Designing a minibinder against a MerR family transcriptional regulator

The binder covers an elongated surface on a MerR family transcriptional regulator from Bacillales. At one end, target helices present a largely nonpolar patch with a polar rim. At the other lie a proline-containing loop and strands bearing arginines.

Target sequence: MLYKIDEVAKECNLTKRSIRYYEEIGLIPPPERSEGGFRLYSDQHIERLKKIMNVRDVLGFSLQEVQEYMAISEAFEEFRIQYRENKEKMNDDERKEKLLGAEEILSQQLNMIDEKLKKMNDIRNEMNEMYQRVRKALEQ

Starting binder, 68 residues: MTKEEKKEAIKLLKKMVKEKEELIEQMDKEAGAEMSPPALLFKVKTKWEIFRLEYLISELEEELKEEE

Backbone model:
């Protein structure tokens, strides 16, 4: 099924400008063109846009952070499929080498999340301090 | 950009796409069925660079159609 940009924007709750920008920076593949020159997007485009939104909205990532996070997720997904299909053909050293590589890229992703958690926790602690002051005032 | 400059830019961009596609093909050939996770990450990023180049090509081709 192919969709015009207006339909994609409505389905994904995105602006047309955002969709065009994700295309421009390579985060989604270029859409097909109709005979009239209009962009035509597939179900796969919609699915990918929804994944981008979910990561952006949940983690509060900048666009650059979304790009890195999504690239690692995609690479790890490919690795997981390959590893499952081929691990019995590997010796112990080969399996360890592959798993160490997976550890390396996943640690980058975890560090990105940990940085956000640290900032959120700092804000929460500041808010809790003010909340406790109000609580003490009310007890007097 | 003039019409001729756009045509030359498209040729260059298509050459860059071909070079990146050949790099990915060589990576797949050398790794067989087993690419390391860091290599897979590089491959993903290279594919996204191809998407960016294809976007530029598509924009220039559309501009040339509008000038006809």
């Amino acid at each position: 099924m192919l969709y015009k940009i207006d339909e994609v924007a409505k389905e994904c709750n995105l602006t047309k400008r955002s969709i065009r920008y994700y295309e421009e920076i390579g985060l989604i593949p270029p859409p097909e063109r109709s005979e009239g020159g209009f962009r035509l997007y597939s179900d796969q485009h919609i699915e990918r846009l929804k994944k981008i939104m979910n990561v952006r909205d949940v983690l509060g990532f900048s666009l650059q952070e979304v790009q890195e996070y999504m690239a690692i997720s995609e690479a790890f997904e490919e690795f997981r499929i390959q590893y499952r299909e081929n691990k019995e053909k590997m010796n112990d050293d080969e399996r360890k080498e592959k798993l160490l590589g997976a550890e390396e890229i996943l640690s980058q992703q975890l560090n990105m999340i940990d940085e956000k958690l640290k900032k959120m926790n700092d804000i929460r602690n500041e808010m809790n301090e003010m909340y406790q002051r109000v609580r003490k005032a009310l007890e007097q | 950009m003039t019409k001729e400059e756009k045509k030359e830019a498209i040729k260059l961009l298509k050459k860059m796409v071909k070079e990146k596609e050949e790099l990915i093909e060589q990576m797949d050939k050398e790794a067989g069925a087993e690419m390391s996770p860091p290599a897979l990450l590089f491959k993903v990023k290279t594919k996204w660079e191809i998407f960016r180049l294809e976007y530029l090509i598509s924009e220039l081709e559309e501009e040339l159609k509008e000038e006809e």

The binder meets this surface with its second helix and the loop leading into it. All structures and binding effects described here come from computation, not measurement. Each candidate is made from the incumbent, the best design so far, and its mutations carry forward only if it replaces that design.

1. F51A/R52K alters the binder helix where F51 rests on target G26, I28, P29 and P30, and R52 on target I25. Following these mutations, the binder is predicted to bind more weakly. K52 keeps its neighbor, but A51 only grazes the target, so lost coverage of the loop is the likely cause.

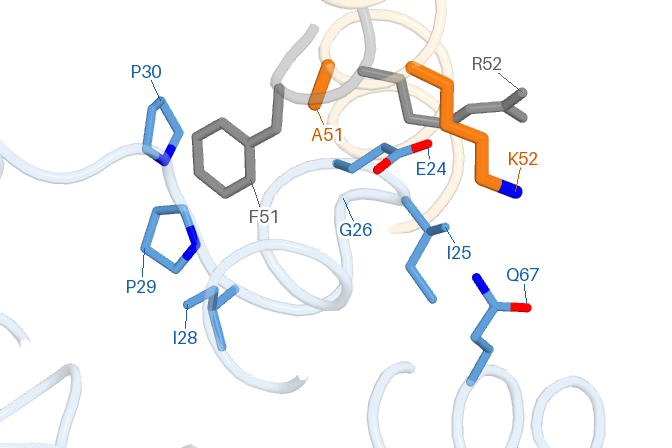
F51A/R52K near target I25, G26, I28, P29 and P30, with old side chains gray, new ones orange and target residues blue. Throughout, dashed lines are the polar contacts of just the one model drawn; the text goes by what most predictions agree on, which may be fewer bonds.

2. In A33L/P37E/P38T/V44R, loop residue A33 starts out skimming target Q82 and N86. In the helix, P37 sits on target F79, G101, A102 and I105, P38 on G101, and V44 on A71, E74 and A75. The mutations render the binder far less potent in predicted binding. No reliable pose emerges; charge on a nonpolar patch is one possible explanation.

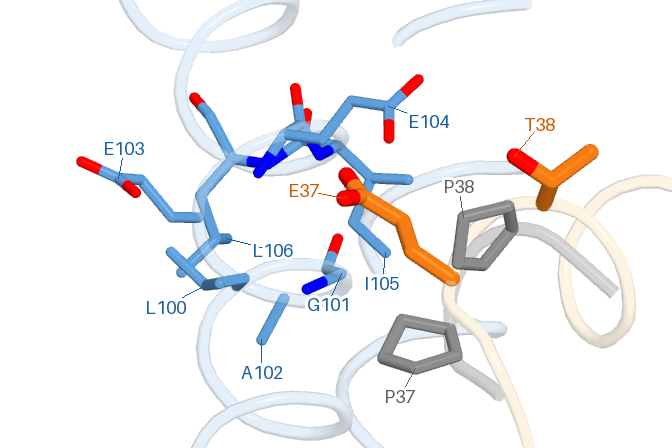
P37E/P38T laid onto the incumbent's pose, beside target G101, A102 and I105.

3. A33T/P37L/V44I/R52N revisits binder positions facing target Q82, F79, A71 and I25, respectively. In this variant, the modelled hold on the target is weaker. Yet L37 reaches target F76, I44 keeps its partners, and T33 and N52 gain hydrogen bonds. The contacts do not explain the decline.

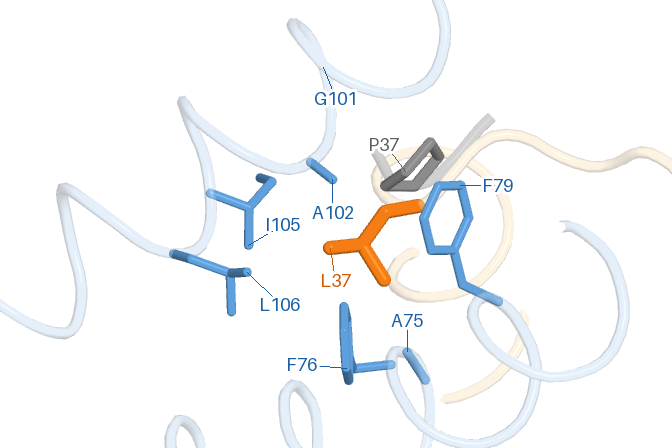
P37L among target A75, F76, F79, A102 and I105.

4. F51P/E59A replaces the ring on the target loop and a helix glutamate that forms salt bridges with target R33 and R39. Weaker binding is predicted to follow. P51 retains only target G26, and A59 has no lasting partner. As with alanine at 51, coverage probably matters, and proline may also strain the helix.

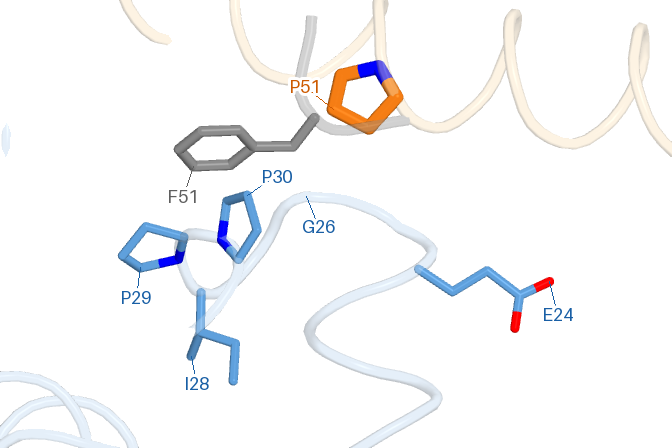
F51P beside target G26, I28, P29 and P30.

5. P37M/E59V changes the proline on target F79 and the same bridging glutamate. This leaves the binder about as potent in predicted binding, and the incumbent stays. M37 extends to target I72, A75 and F76, while V59 loses the bridges. Added packing may offset that loss, or both effects may be small.

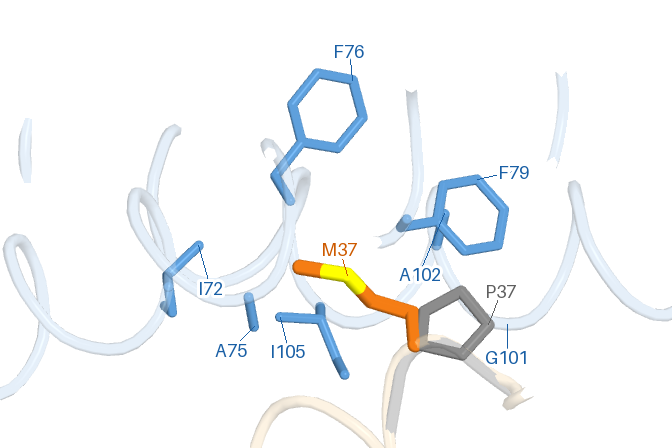
P37M among target I72, A75, F76 and F79.

6. E34T/P37I/L40Y/K47Y changes loop residue E34, which touches target N86 and M90, along with P37 on the nonpolar patch, L40 on target A75, E78 and F79, and K47 at the fringe of target E78. The variant's computed hold is far weaker. Without a dependable pose, crowding around target F79 is only a guess.

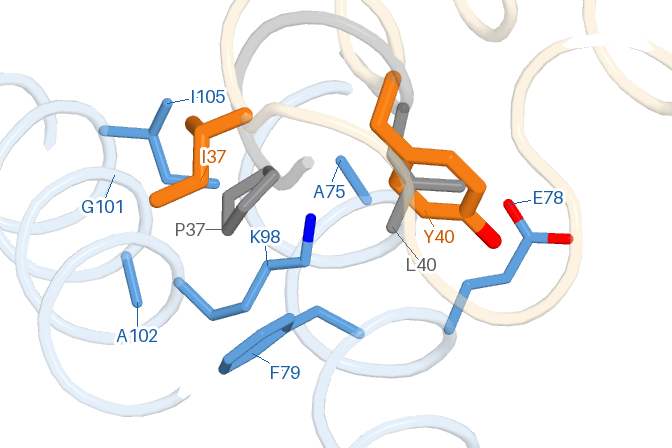
P37I/L40Y laid onto the incumbent's pose, near target A75, E78, F79 and I105.

7. P37A/F51W changes the proline on the nonpolar patch and the phenylalanine on the target loop. Following this pair, the binder is predicted to bind more strongly, and it becomes the incumbent. A37 keeps target F79, A102 and I105, while W51 adds target L27 and R48 to the old ring's partners. The broader ring plausibly helps, though neither mutation is tested alone.

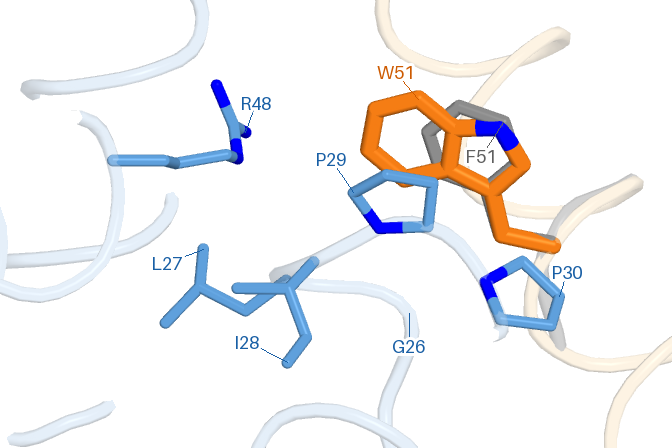
F51W against target G26 through P30 and R48.

8. G32P/E59Y replaces a loop glycine with no stable target contact and the glutamate paired with target R33 and R39. It renders the binder less potent in modelled binding. Neither new residue engages the target, and binder S58 and E62 lose touch with target R33. Those losses or a stiffened loop could be responsible.

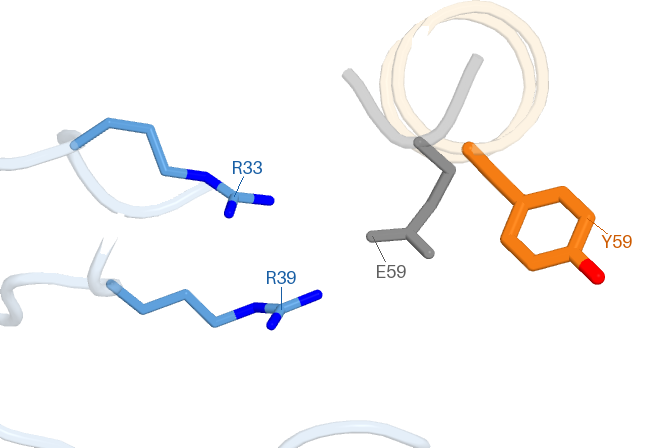
E59Y near target R33 and R39.

9. L41F/R52H/E54Q/E59Y runs along the helix: L41 contacts target A71, I72 and A75, R52 meets I25 and G26, E54 brushes P30, and E59 bridges the arginines. Here the predicted hold is weaker. F41 trades target A75 for E68, H52 bonds to the backbone of target E24, and Y59 again finds no partner. Altered packing and lost charge pairing may both contribute.

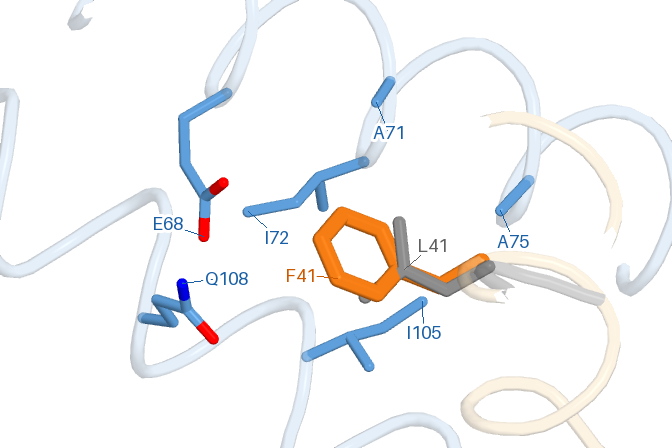
L41F near target E68, A71, I72 and A75.

10. A37K/W51E puts charges where the binder meets target F79, A102 and I105 and the target loop. Far weaker binding is predicted to follow, and the binder cannot be placed with confidence. Both sites are largely nonpolar, so they probably offer little compensation for stripping water from a charged group.

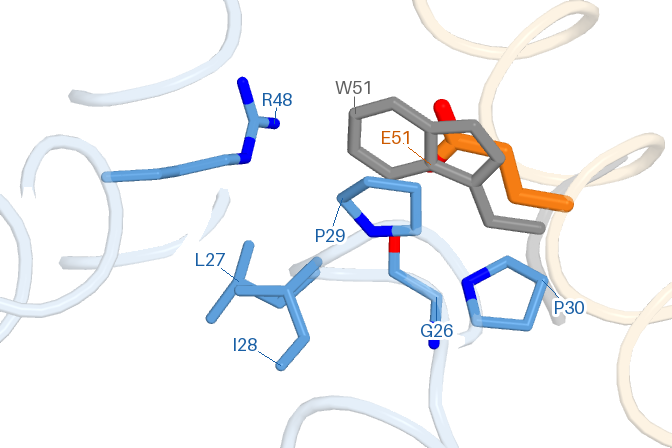
W51E with target G26 through P30 and R48.

11. V44K/W48Y alters the middle of the helix, where V44 lies on target A71, E74 and A75, and W48 touches target L27, R48, Q67, M70 and A71 and hydrogen-bonds to E74. Predicted binding potency is about unchanged, so the incumbent stays. K44 loses target A75, while Y48 hydrogen-bonds to target R48, E74 and the A71 backbone. Polar contacts may be standing in for lost packing.

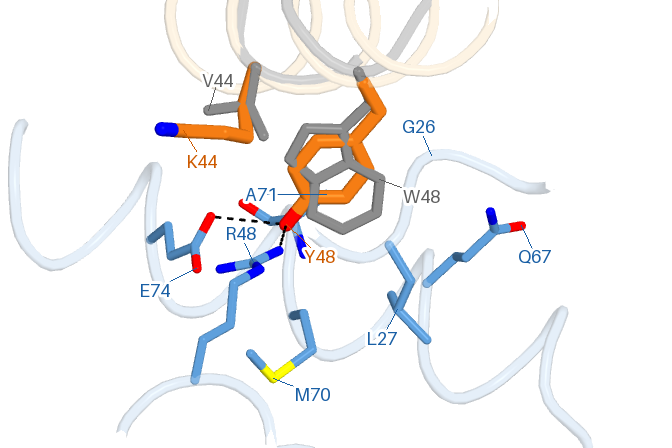
V44K/W48Y near target R48, A71 and E74.

12. P38R/V44K pairs the same lysine mutation with replacement of the proline on target G101 and I105. In this variant, the computed hold is weaker. R38 forms a salt bridge with target E104, but K44 keeps only target E74, and binder W48 slips off target L27 and R48. The bridge may not repay the lost packing.

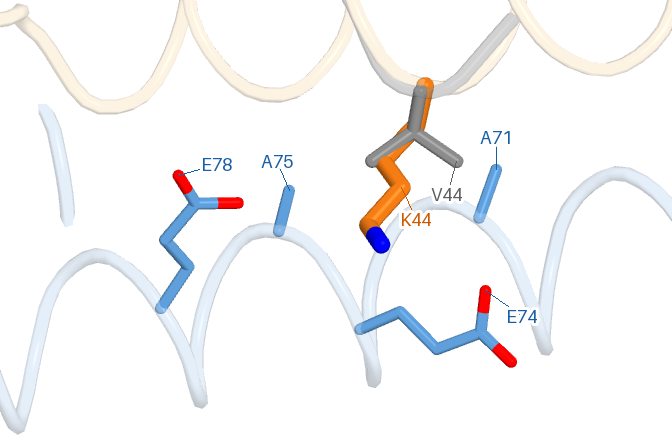
V44K beside target A71, E74, A75 and E78.

13. A33G/L40A trims the loop alanine near target Q82 and N86 and the helix leucine on target A75, E78 and F79. Following these mutations, the binder is expected to bind more strongly, and it becomes the incumbent. A40 keeps only target A75, but the backbones of G33 and E34 now hydrogen-bond to target N86 and Q82, respectively. The smaller residues may together let the loop settle.

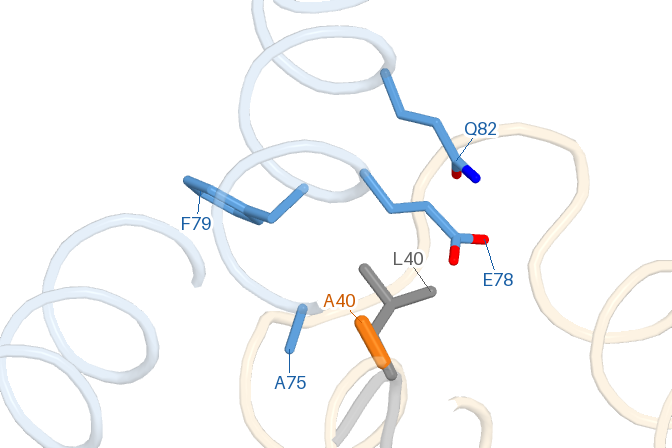
L40A near target A75, E78, F79 and Q82.

14. M35A/P38L/K43R/S58E changes M35, whose backbone bonds to target Q82, P38 on target G101, K43 paired with target E78, and S58 bonded to target R33. This makes the binder less potent in predicted binding. A35 meets target F79, Q82 and Y83, and R43 and E58 form salt bridges. However, L38 scarcely reaches the target and binder E34 loses target Q82 and N86, which may outweigh those contacts.

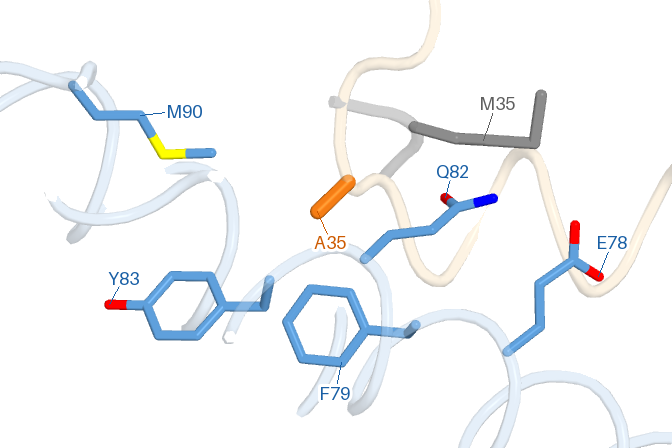
M35A beside target F79, Q82 and Y83.

15. E34F/A40L/W48N/Y55F replaces E34 on target N86 and M90, A40 on A75, W48 on the surface around A71, and Y55 on E23 and E24. The variant's predicted hold is stronger, making it the incumbent. F34 nestles among target F79, Q82, Y83, N86, M90 and K98, and L40 regains target E78 and F79. F55 keeps its partners, while N48 hardly touches anything. Packing around target F79 plausibly outweighs the missing tryptophan, though no mutation is isolated.

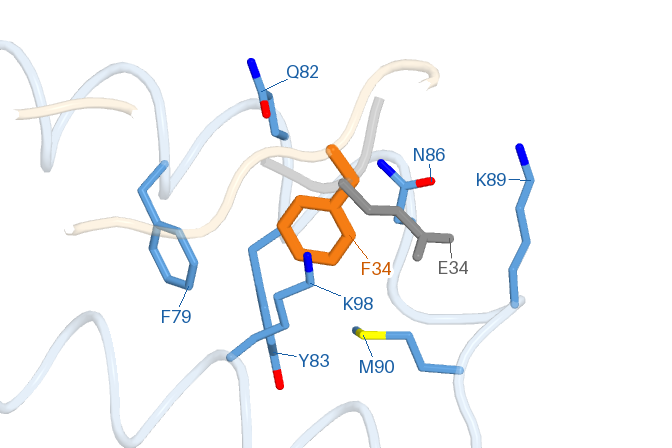
E34F among target F79, Y83, N86, M90 and K98.

16. F34L/P38A/L40A/F55L shrinks F34 in that pocket, P38 on target G101 and I105, L40 beside target F79, and F55 on target E23 and E24. Following these mutations, computed binding is far weaker. L34 loses target F79, Q82 and Y83, and A38 and A40 give up packing, although L55 adds target P30. Since A40 appeared in an earlier incumbent, the combined losses are a likelier cause than that alanine alone.

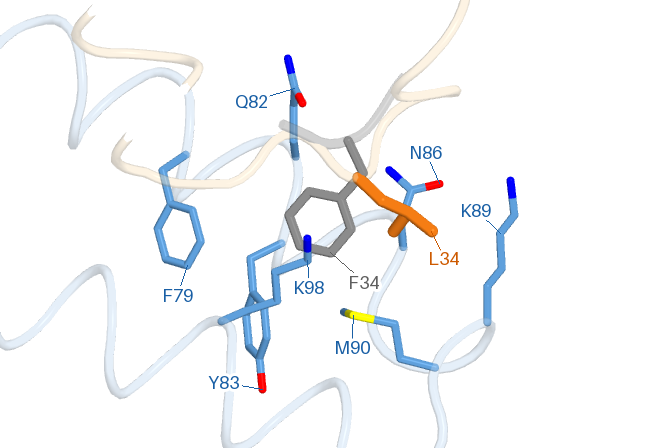
F34L among target F79, Q82, Y83 and M90.

17. M35H/A37L/L40I/L41F changes M35, bonded to target Q82, and the helix residues covering target I72, A75, F79 and I105. It renders the binder far less potent in modelled binding. H35 and I40 preserve their contacts, L37 adds target A75, F76 and L106, and F41 loses A75. These contacts hardly explain so large a drop, though the added bulk may overfill the patch.

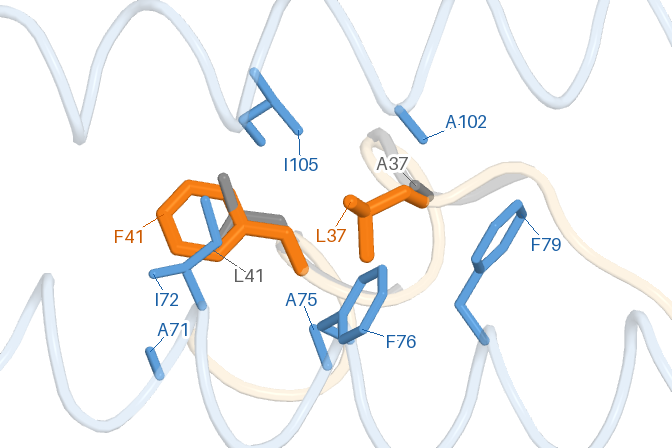
A37L/L41F near target I72, A75, F76, F79 and I105.

18. F34Y/K45R alters the ring in the pocket beside target F79 and the helix lysine paired with target E68. In this variant, the predicted hold is weaker. R45 keeps the salt bridge, but Y34 loses target F79 and the backbone hydrogen bond to target K98. The added hydroxyl may displace the ring, although an effect of the arginine cannot be excluded.

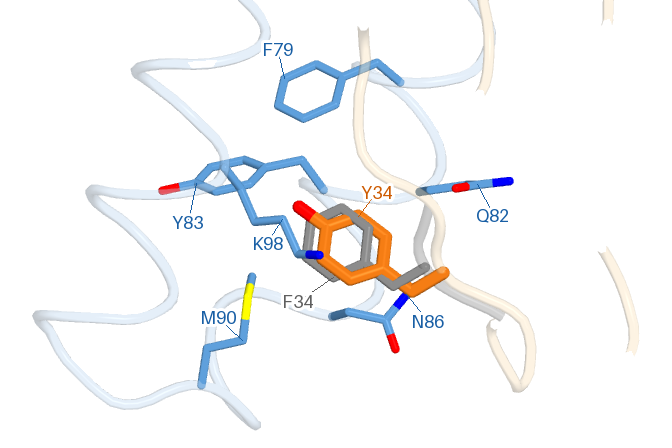
F34Y among target F79, Y83, M90 and K98.

19. V44L/K45F/N48T/E54K changes V44 on target A71, E74 and A75, K45 paired with target E68, the loosely engaged N48, and E54 on target P30. Far weaker binding is predicted to follow. L44 and K54 keep their neighbors, T48 meets target G26, and F45 rests on target A71. Losing the bridge to target E68 may contribute, but the mutations cannot be separated.

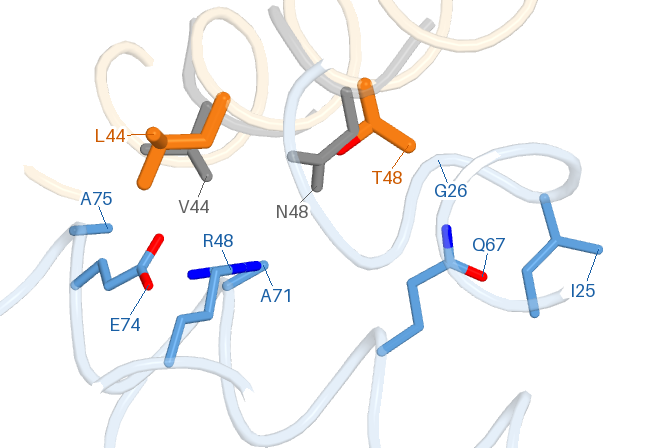
V44L/N48T near target G26, A71, E74 and A75.

The best design is candidate 15, which carries A33G/E34F/P37A/W48N/F51W/Y55F, with L40 restored. It is predicted to bind far more strongly than the starting binder, and its interface is modelled with confidence.

Final sequence: MTKEEKKEAIKLLKKMVKEKEELIEQMDKEAGGFMSAPALLFKVKTKNEIWRLEFLISELEEELKEEE

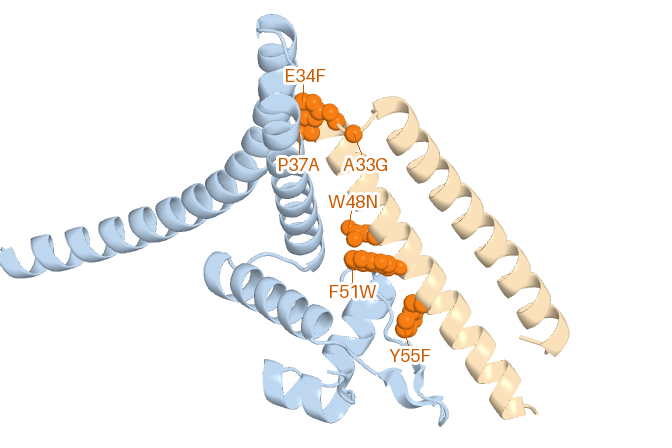
The whole final complex, with the target pale blue, the binder pale orange and side chains that differ from the start as orange spheres.

The predictions favor an aromatic anchor toward each end of the interface: binder F34 in the pocket lined by target F79, Y83 and M90, and W51 across the target loop from G26 to P30. Between them, they favor compact nonpolar side chains, with binder A37, P38, L40, L41 and V44 covering the target helices. Glycine suits binder position 33, F55 rests on target E23 and E24, and position 48 need not be large. Complementary charges complete the site, with binder K45 facing target E68, E59 facing R20 and R39, and E62 facing R33.

Because mutations always come in groups, advice on single positions remains an inference. The predictions disfavor charge at binder 37 or 51, small residues at 51, leucine or tyrosine in place of F34, and replacement of P38. Branched bulk at 37 and phenylalanine at 41 also accompany weaker predicted binding, although flexible methionine at 37 appears tolerated. Extra contacts alone are a poor guide: the predictions favor side chains whose size and polarity match the surface beneath them.